A tyrosine on a short helix, with an aspartate, a leucine and an arginine close by, marks this site on a pyridoxamine 5'-phosphate oxidase N-terminal domain-containing protein from unclassified Chloroflexota. The binder is a 73-residue miniprotein.

Target: MPSAIDLSEFASRVDAARDDGCPMVLATAADGQPDVSLRGSMMVWDKDHLAFWERSFLESYDFLLRNPKVAVFYHCPPKKERQLRFYGEARAVSDPELRERIWDRVVESEKHADPDHKGVPFLIRIDRVRLARDVVQQRG

Starting binder: MPRRLTREEGEILIVAQDYLRENPGESLSAAELQRRHARAFGPAYARKSPDAFVEILRAAVRADPEAERRFFN

The predicted pose of the binder on its target:
Amino acid sequence: MPSAIDLSEFASRVDAARDDGCPMVLATAADGQPDVSLRGSMMVWDKDHLAFWERSFLESYDFLLRNPKVAVFYHCPPKKERQLRFYGEARAVSDPELRERIWDRVVESEKHADPDHKGVPFLIRIDRVRLARDVVQQRG
Amino acid sequence: MPRRLTREEGEILIVAQDYLRENPGESLSAAELQRRHARAFGPAYARKSPDAFVEILRAAVRADPEAERRFFN
């Protein structure tokens, strides 16, 4: 039986992914059209949420505003870590104080790309985590 | 390929979604939409009337009947 959601279990992998050379993949879809993108700012925000800083405003941004369902993929062969898949629903953050708290935690190597903080943070509430072949966490 | 949103459409949609999540079952007023957008994104559209914000929201959700029901019931 999968355990309850507690993303802190994966924080050391996720939060290090960009600097390990393994930026995570975000998968989105709208109207049956998928899109994927690399998200160097992906992080474990708390036990229930991932967060990332959207700054490109391409197809995945628009798709997320129409369909919040996402998958986030972690794969880091150099670290010999097994693949992780996170499934959940994303929402954009419009509260200015939470926006800046998320910015403060963006990995330093990604901050130079948006020095004026013009991006939009997203929170992803995770309901299922698959480690390799097994669902290891699931929301009850 | 789904239609791209303008930046204006995306911003207004974001604040509308947050409002309805925080206030389930409540009507979305034009004035509240305008106030929330300004708080989140600054006064870039300060010259627009509150009704213009509602029209932009309608444009952003026009092709999505579920979204239209959620925002304009």
């Amino acid at each position: 039986m999968p355990s309850a959601i507690d993303l802190s279990e994966f924080a050391s992998r996720v939060d290090a992914a960009r600097d390990d050379g393994c930026p995570m993949v975000l998968a989105t879809a709208a109207d049956g059209q998928p899109d994927v993108s690399l998200r160097g700012s992906m992080m474990v925000w708390d036990k229930d949420h991932l967060a990332f800083w959207e700054r490109s405003f391409l197809e995945s941004y628009d798709f997320l505003l129409r369909n919040p369902k996402v998958a986030v993929f972690y794969h880091c062969p150099p670290k010999k870590e097994r693949q992780l898949r996170f499934y959940g629903e994303a929402r954009a953050v419009s509260d200015p104080e939470l926006r800046e708290r998320i910015w403060d935690r963006v990995v330093e190597s990604e901050k130079h790309a948006d020095p004026d903080h013009k991006g939009v943070p997203f929170l992803i509430r995770i309901d299922r985590v698959r480690l390799a072949r097994d669902v290891v966490q699931q929301r009850g | 390929m789904p239609r791209r949103l303008t930046r204006e459409e995306g911003e207004i949609l974001i604040v509308a979604q947050d409002y309805l999540r925080e206030n389930p079952g409540e009507s979305l007023s034009a004035a509240e939409l305008q106030r929330r957008h300004a708080r989140a994104f600054g006064p870039a559209y300060a010259r627009k009337s509150p009704d213009a914000f509602v029209e932009i929201l309608r444009a952003a959700v026009r092709a999505d009947p579920e979204a239209e029901r959620r925002f304009f019931n």

Every structure and every change in binding described here comes from computer prediction, and none is measured. Each design mutates the baseline, the best binder so far, and is compared with it. Residues belong to the binder unless identified as the target's.

Problem: Leu5 rests on target Asp62 and Leu65, Ile14 on target Tyr61, Leu65 and Ala92, and Arg39 forms a salt bridge with target Asp95. What does L5I/I14A/R39E do?

Solution: Predicted affinity falls steeply, and no reliable pose emerges. Alanine probably leaves a hydrophobic gap and glutamate may repel Asp95 on the target, but their effects cannot be separated.

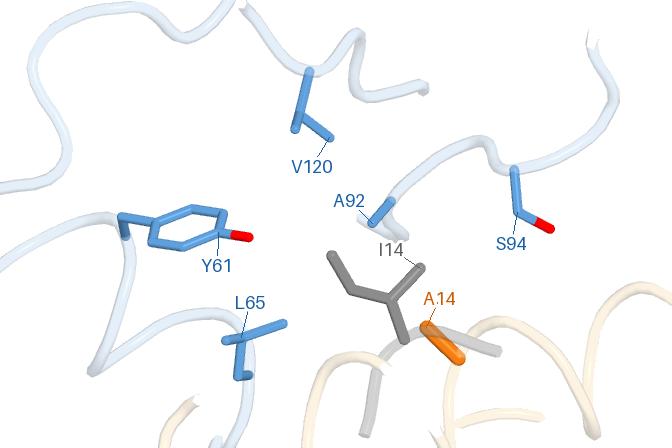
I14A near target Tyr61, Leu65 and Ala92, with the old side chain gray, the new one orange and target residues blue. In every panel, a dashed line is a polar contact in that particular model; a bond that most other predictions lack is treated as absent in the text.

Problem: Arg4 pairs with target Asp62 and hydrogen-bonds to the target's Phe57 backbone. Glu11 grazes target Tyr61, and Arg21 lies against target Arg91. How does R4L/E11A/R21H fare?

Solution: Predicted binding is stronger, and this becomes the baseline. Leu4 gives up the polar bonds and lies along target Leu58, Glu59 and Asp62, while Ala11 and His21 keep their predecessors' partners. New salt bridges join Arg62 to target Asp62 and Asp18 to target Arg91. Nonpolar packing plausibly suits position 4, provided another residue serves the aspartate.

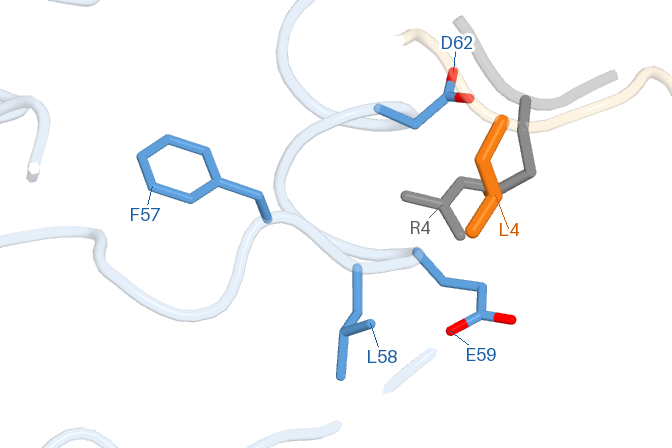
R4L beside target Phe57, Leu58, Glu59 and Asp62.

Problem: His21 leans on target Arg91, and Arg47 has no lasting target contact. What follows from H21R/R47A?

Solution: Predicted affinity rises, and both mutations are kept. Arg21 again sits against the like-charged target Arg91, so histidine was evidently dispensable. Arg7 and Ala11 gain backbone hydrogen bonds to target Tyr61, while Asp18 loses its salt bridge. Ala47 touches no target residue, and the local contacts do not explain the gain.

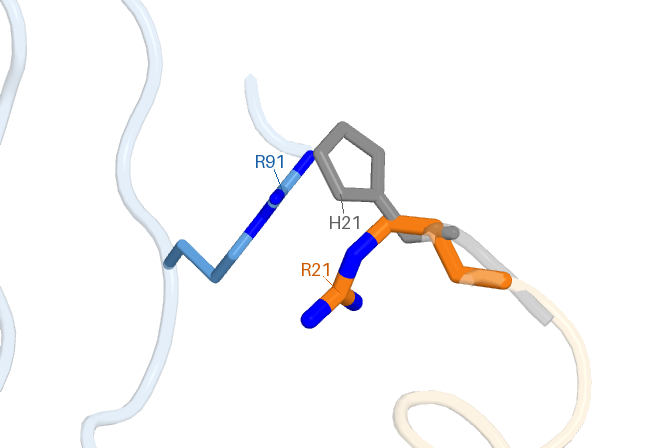
H21R next to target Arg91.

Problem: Leu4 covers target Leu58, Glu59 and Asp62, and Asp18 hydrogen-bonds to target Ser94. What is the effect of L4I/D18V?

Solution: The pair is computed to be highly unfavorable and yields no dependable complex. Valine's side chain cannot make the hydrogen bond, and isoleucine, branched nearer the backbone, may fit differently from leucine.

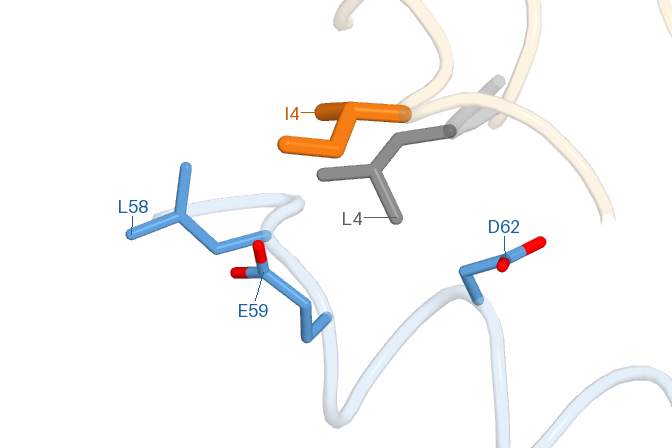
L4I with target Leu58, Glu59 and Asp62.

Problem: Arg7 lies against target Phe57 and Lys118, and Arg39 meets target Asp95 and Pro96. How does R7K/R39I compare?

Solution: Predicted binding is weaker. Lys7 keeps the hydrogen bonds but stops packing against target Lys118. Ile39 still touches the proline but cannot form the salt bridge. Arginine's reach and broad charged tip may matter at either position.

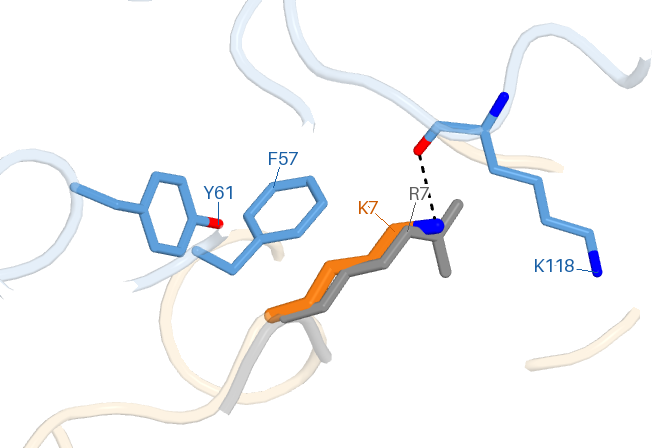
R7K among target Phe57, Tyr61 and Lys118.

Problem: Leu4 sits on the target's Leu58 to Asp62 stretch, and Arg21 on target Arg91. What happens with L4K/R21N?

Solution: Predicted affinity falls sharply. Lys4 bonds to target Asp62 and the Phe57 backbone but gives up leucine's packing, and Asn21 hardly reaches target Arg91. Arg7 and Ala11 also lose their backbone bonds to target Tyr61. The new salt bridge apparently cannot repay these losses.

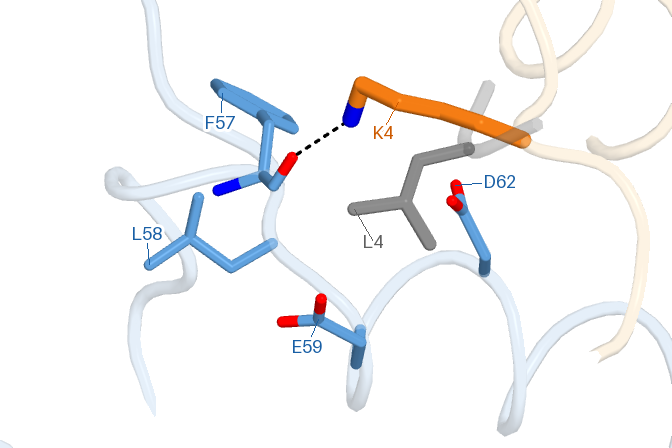
L4K near target Phe57, Leu58, Glu59 and Asp62.

Problem: Met1 rests on target Gln33 and Phe63, Gly10 skims target Tyr61 and Leu65, and Ile14 contacts target Leu65 and Ala92. What does M1H/G10A/I14L bring?

Solution: Predicted binding is far weaker, with no settled pose. Histidine is more polar than methionine, alanine may crowd a close approach, and leucine changes the shape at position 14. Any of these could be responsible.

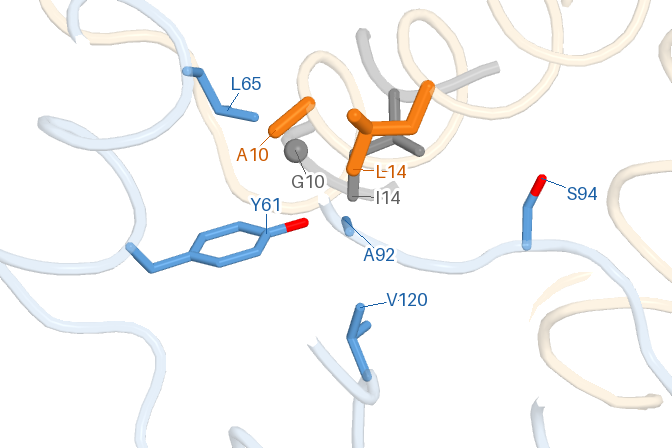
I14L and G10A with target Tyr61, Leu65 and Ala92.

Problem: Leu5 touches target Asp62 and Leu65, and Ala11 makes a backbone hydrogen bond to target Tyr61. Where does L5Q/A11K lead?

Solution: The change is computed to be strongly unfavorable. Lys11 keeps its bond and also reaches target Lys118 and Val120, but Gln5 comes away from the target, and Leu4 and Arg7 lose some packing. Removing the nonpolar anchor at position 5 is a likely cause, though lysine may also displace its neighbors.

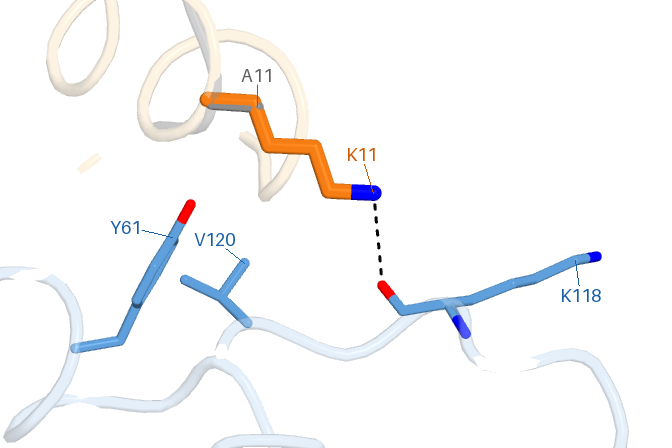
A11K near target Tyr61, Lys118 and Val120.

Problem: Ile14 nestles against target Leu65 and Ala92, and Gln17 hydrogen-bonds to the backbone of that leucine. What about I14L/Q17M?

Solution: Predicted affinity falls a long way, and the binder finds no convincing placement. Methionine cannot replace glutamine's hydrogen bond. I14L has now appeared with different companions and the same result, which hints that isoleucine's shape matters.

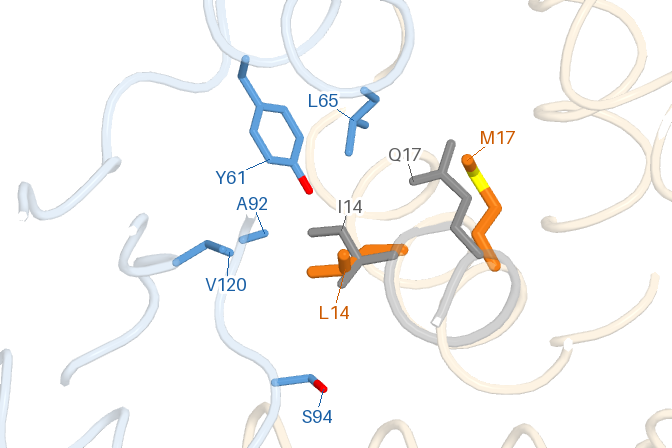
I14L and Q17M by target Tyr61, Leu65 and Ala92.

Problem: Arg7 engages target Phe57, Tyr61 and Lys118, and Arg39 pairs with target Asp95. What comes of R7Y/R39Q?

Solution: Predicted binding is much weaker, and no trustworthy pose remains. Glutamine lacks the charge for a salt bridge, and a rigid tyrosine ring may fit poorly where a flexible arginine lay.

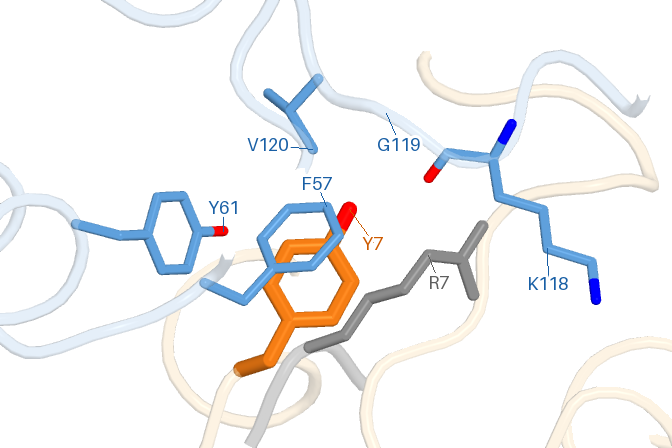
R7Y among target Phe57, Tyr61 and Lys118.

Problem: Thr6 brushes target Tyr61, Ile14 meets target Leu65 and Ala92, and Asp18 bonds to target Ser94. How does T6S/I14M/D18F perform?

Solution: This combination is computed to be very unfavorable, leaving the pose undetermined. Phenylalanine replaces a small hydrogen-bonding group with a bulky ring, and methionine lacks isoleucine's compact branching. Both are plausible costs, while serine's share is unknown.

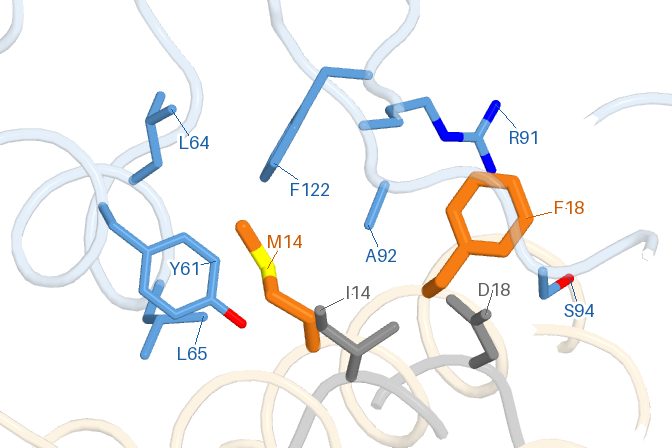
I14M and D18F near target Leu65, Arg91, Ala92 and Ser94.

Problem: Leu13 touches target Leu65, and Asp64 has no persistent target contact. What does L13W/D64E change?

Solution: Predicted affinity rises, making this the baseline. Trp13 spreads over target Leu65 and Arg66 and hydrogen-bonds to the leucine's backbone, a bond that Gln17 now loses. Glu64, a carbon longer than aspartate, forms a salt bridge with target Arg66 despite approaching target Asp31. Both mutations engage the same arginine, and either or both may account for the gain.

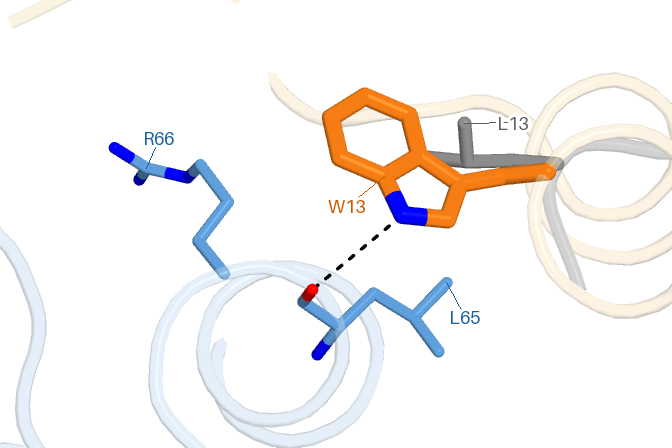
L13W against target Leu65 and Arg66.

Problem: Arg3 just grazes target Asp62, and Leu4 lies along target Leu58, Glu59 and Asp62. What results from R3K/L4R?

Solution: Predicted binding is weaker. Lys3 makes a backbone bond to target Arg66, and Arg4 retains the packing while bonding to the target's Phe57 backbone. However, Arg62 loses its salt bridge with target Asp62, and Arg7 its bond to target Lys118. The cost seems to lie in these disturbed neighbors.

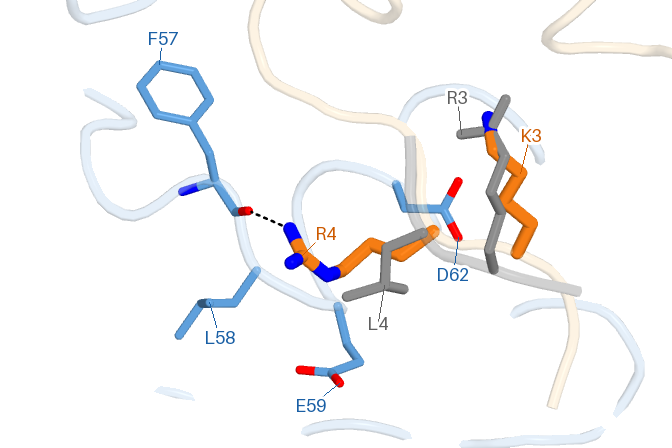
L4R and R3K with target Phe57, Leu58, Glu59 and Asp62.

Problem: Met1 contacts target Gln33 and Phe63, while Arg39 and Glu64 pair with target Asp95 and Arg66, respectively. How does M1K/R39K/E64Q turn out?

Solution: Predicted affinity falls heavily. Lys1 leaves the target, and Lys39 and Gln64 keep some packing but no salt bridges. Trp13 also slips off target Arg66, and Arg62 loses its salt bridge. Positive charge alone appears insufficient at position 39, perhaps because lysine is shorter.

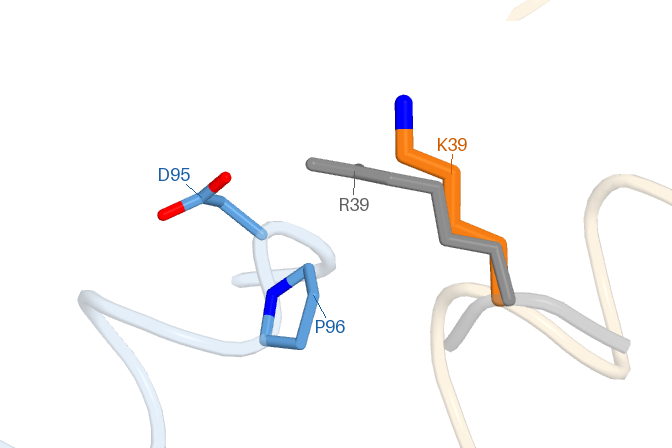
R39K beside target Asp95 and Pro96.

Problem: Ala11 bonds through its backbone to target Tyr61, and Trp13 spans target Leu65 and Arg66. What does A11M/W13F do?

Solution: Predicted binding is much weaker. Met11 keeps the bond and adds nothing, while Phe13 touches only target Leu65. Phenylalanine lacks tryptophan's ring NH and breadth, which likely explains the lost hydrogen bond and arginine contact.

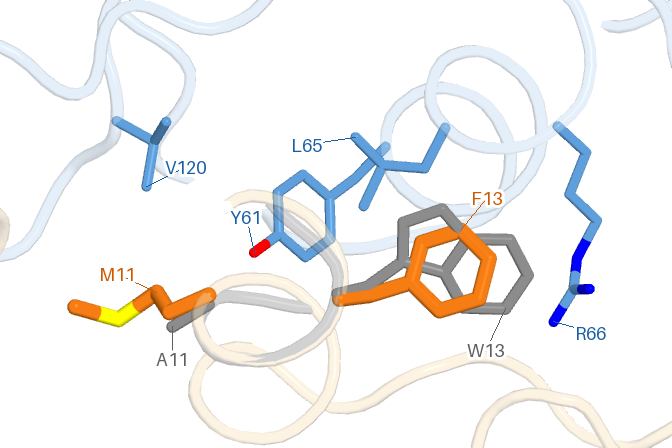
W13F and A11M near target Tyr61, Leu65, Arg66 and Val120.

Problem: Arg3 makes glancing contact with target Asp62, and Ala11 has its backbone bond to target Tyr61. What is the outcome of R3K/A11E?

Solution: The pair is computed to be unfavorable. Both new residues keep the old contacts, yet Arg62 loses its salt bridge with target Asp62, as in the other R3K design. The contacts at the mutated positions offer no clear explanation.

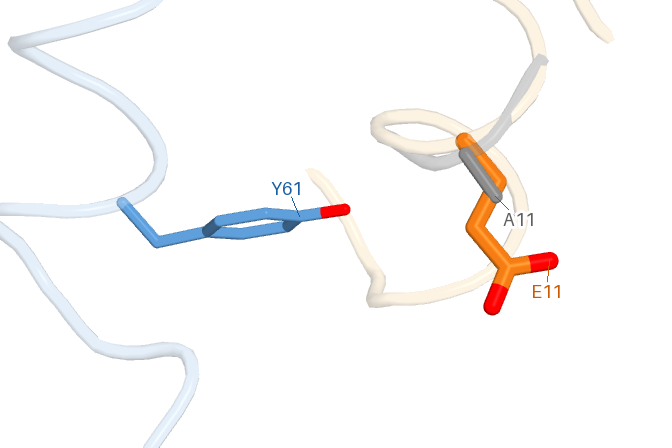
A11E next to target Tyr61.

Problem: Ala11 meets target Tyr61, Trp13 covers target Leu65 and Arg66, and Ile14 touches target Leu65 and Ala92. How does A11R/W13I/I14L fare?

Solution: Predicted affinity falls drastically, with no credible pose. Isoleucine cannot supply tryptophan's hydrogen bond, leucine reshapes position 14, and arginine adds bulk near the tyrosine. All three may contribute.

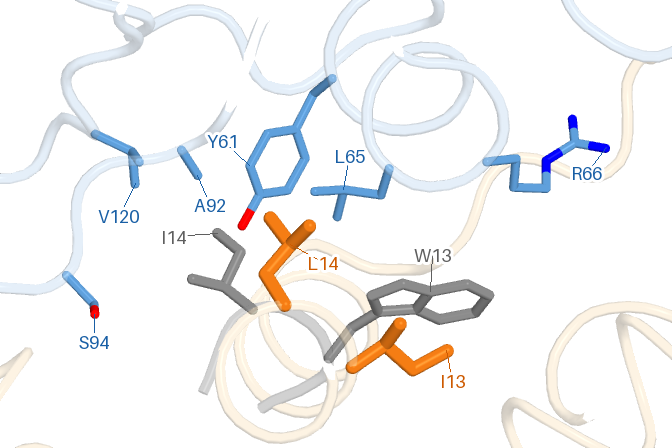
I14L and W13I laid onto the earlier design's pose, with target Tyr61, Leu65, Arg66 and Ala92.

The best design is the baseline reached with L13W/D64E. It carries R4L/E11A/L13W/R47A/D64E relative to the start, its predicted binding is far stronger, and its interface is modelled with confidence.

Final binder: MPRLLTREEGAIWIVAQDYLRENPGESLSAAELQRRHARAFGPAYAAKSPDAFVEILRAAVRAEPEAERRFFN

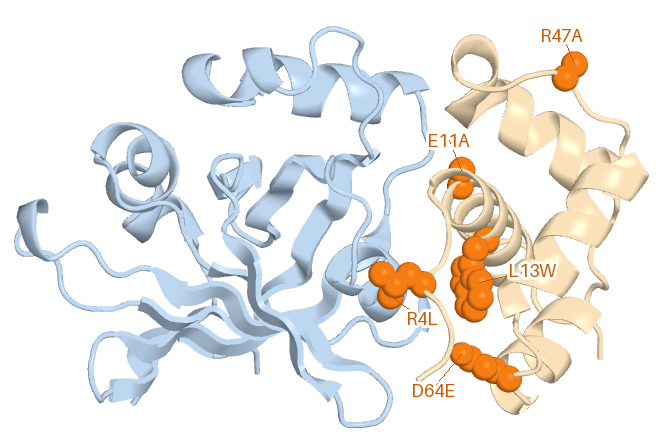
The final complex, with the target pale blue, the binder pale orange and side chains that differ from the start as orange spheres.

Because mutations always came in groups, the preference at any single position is an inference. The predictions favor nonpolar cover along the target's helix and its flanks: Met1 on target Phe63, Leu4 on target Leu58, Leu5 against target Asp62, and Ile14 between target Leu65 and Ala92. They favor a small residue at position 11 beside target Tyr61, and tryptophan at 13, which both covers and hydrogen-bonds to target Leu65.

Around this core, they favor polar side chains of the right length: Arg7 by target Phe57 and Lys118, Asp18 at target Ser94, Arg39 at target Asp95, Arg62 at target Asp62, and Glu64 at target Arg66. They argue against charged or polar residues at positions 1, 4 and 5, longer side chains at 11, and smaller ones at 13. Even conservative swaps deserve caution, since every design that replaces Ile14 or Arg39 has weaker predicted binding.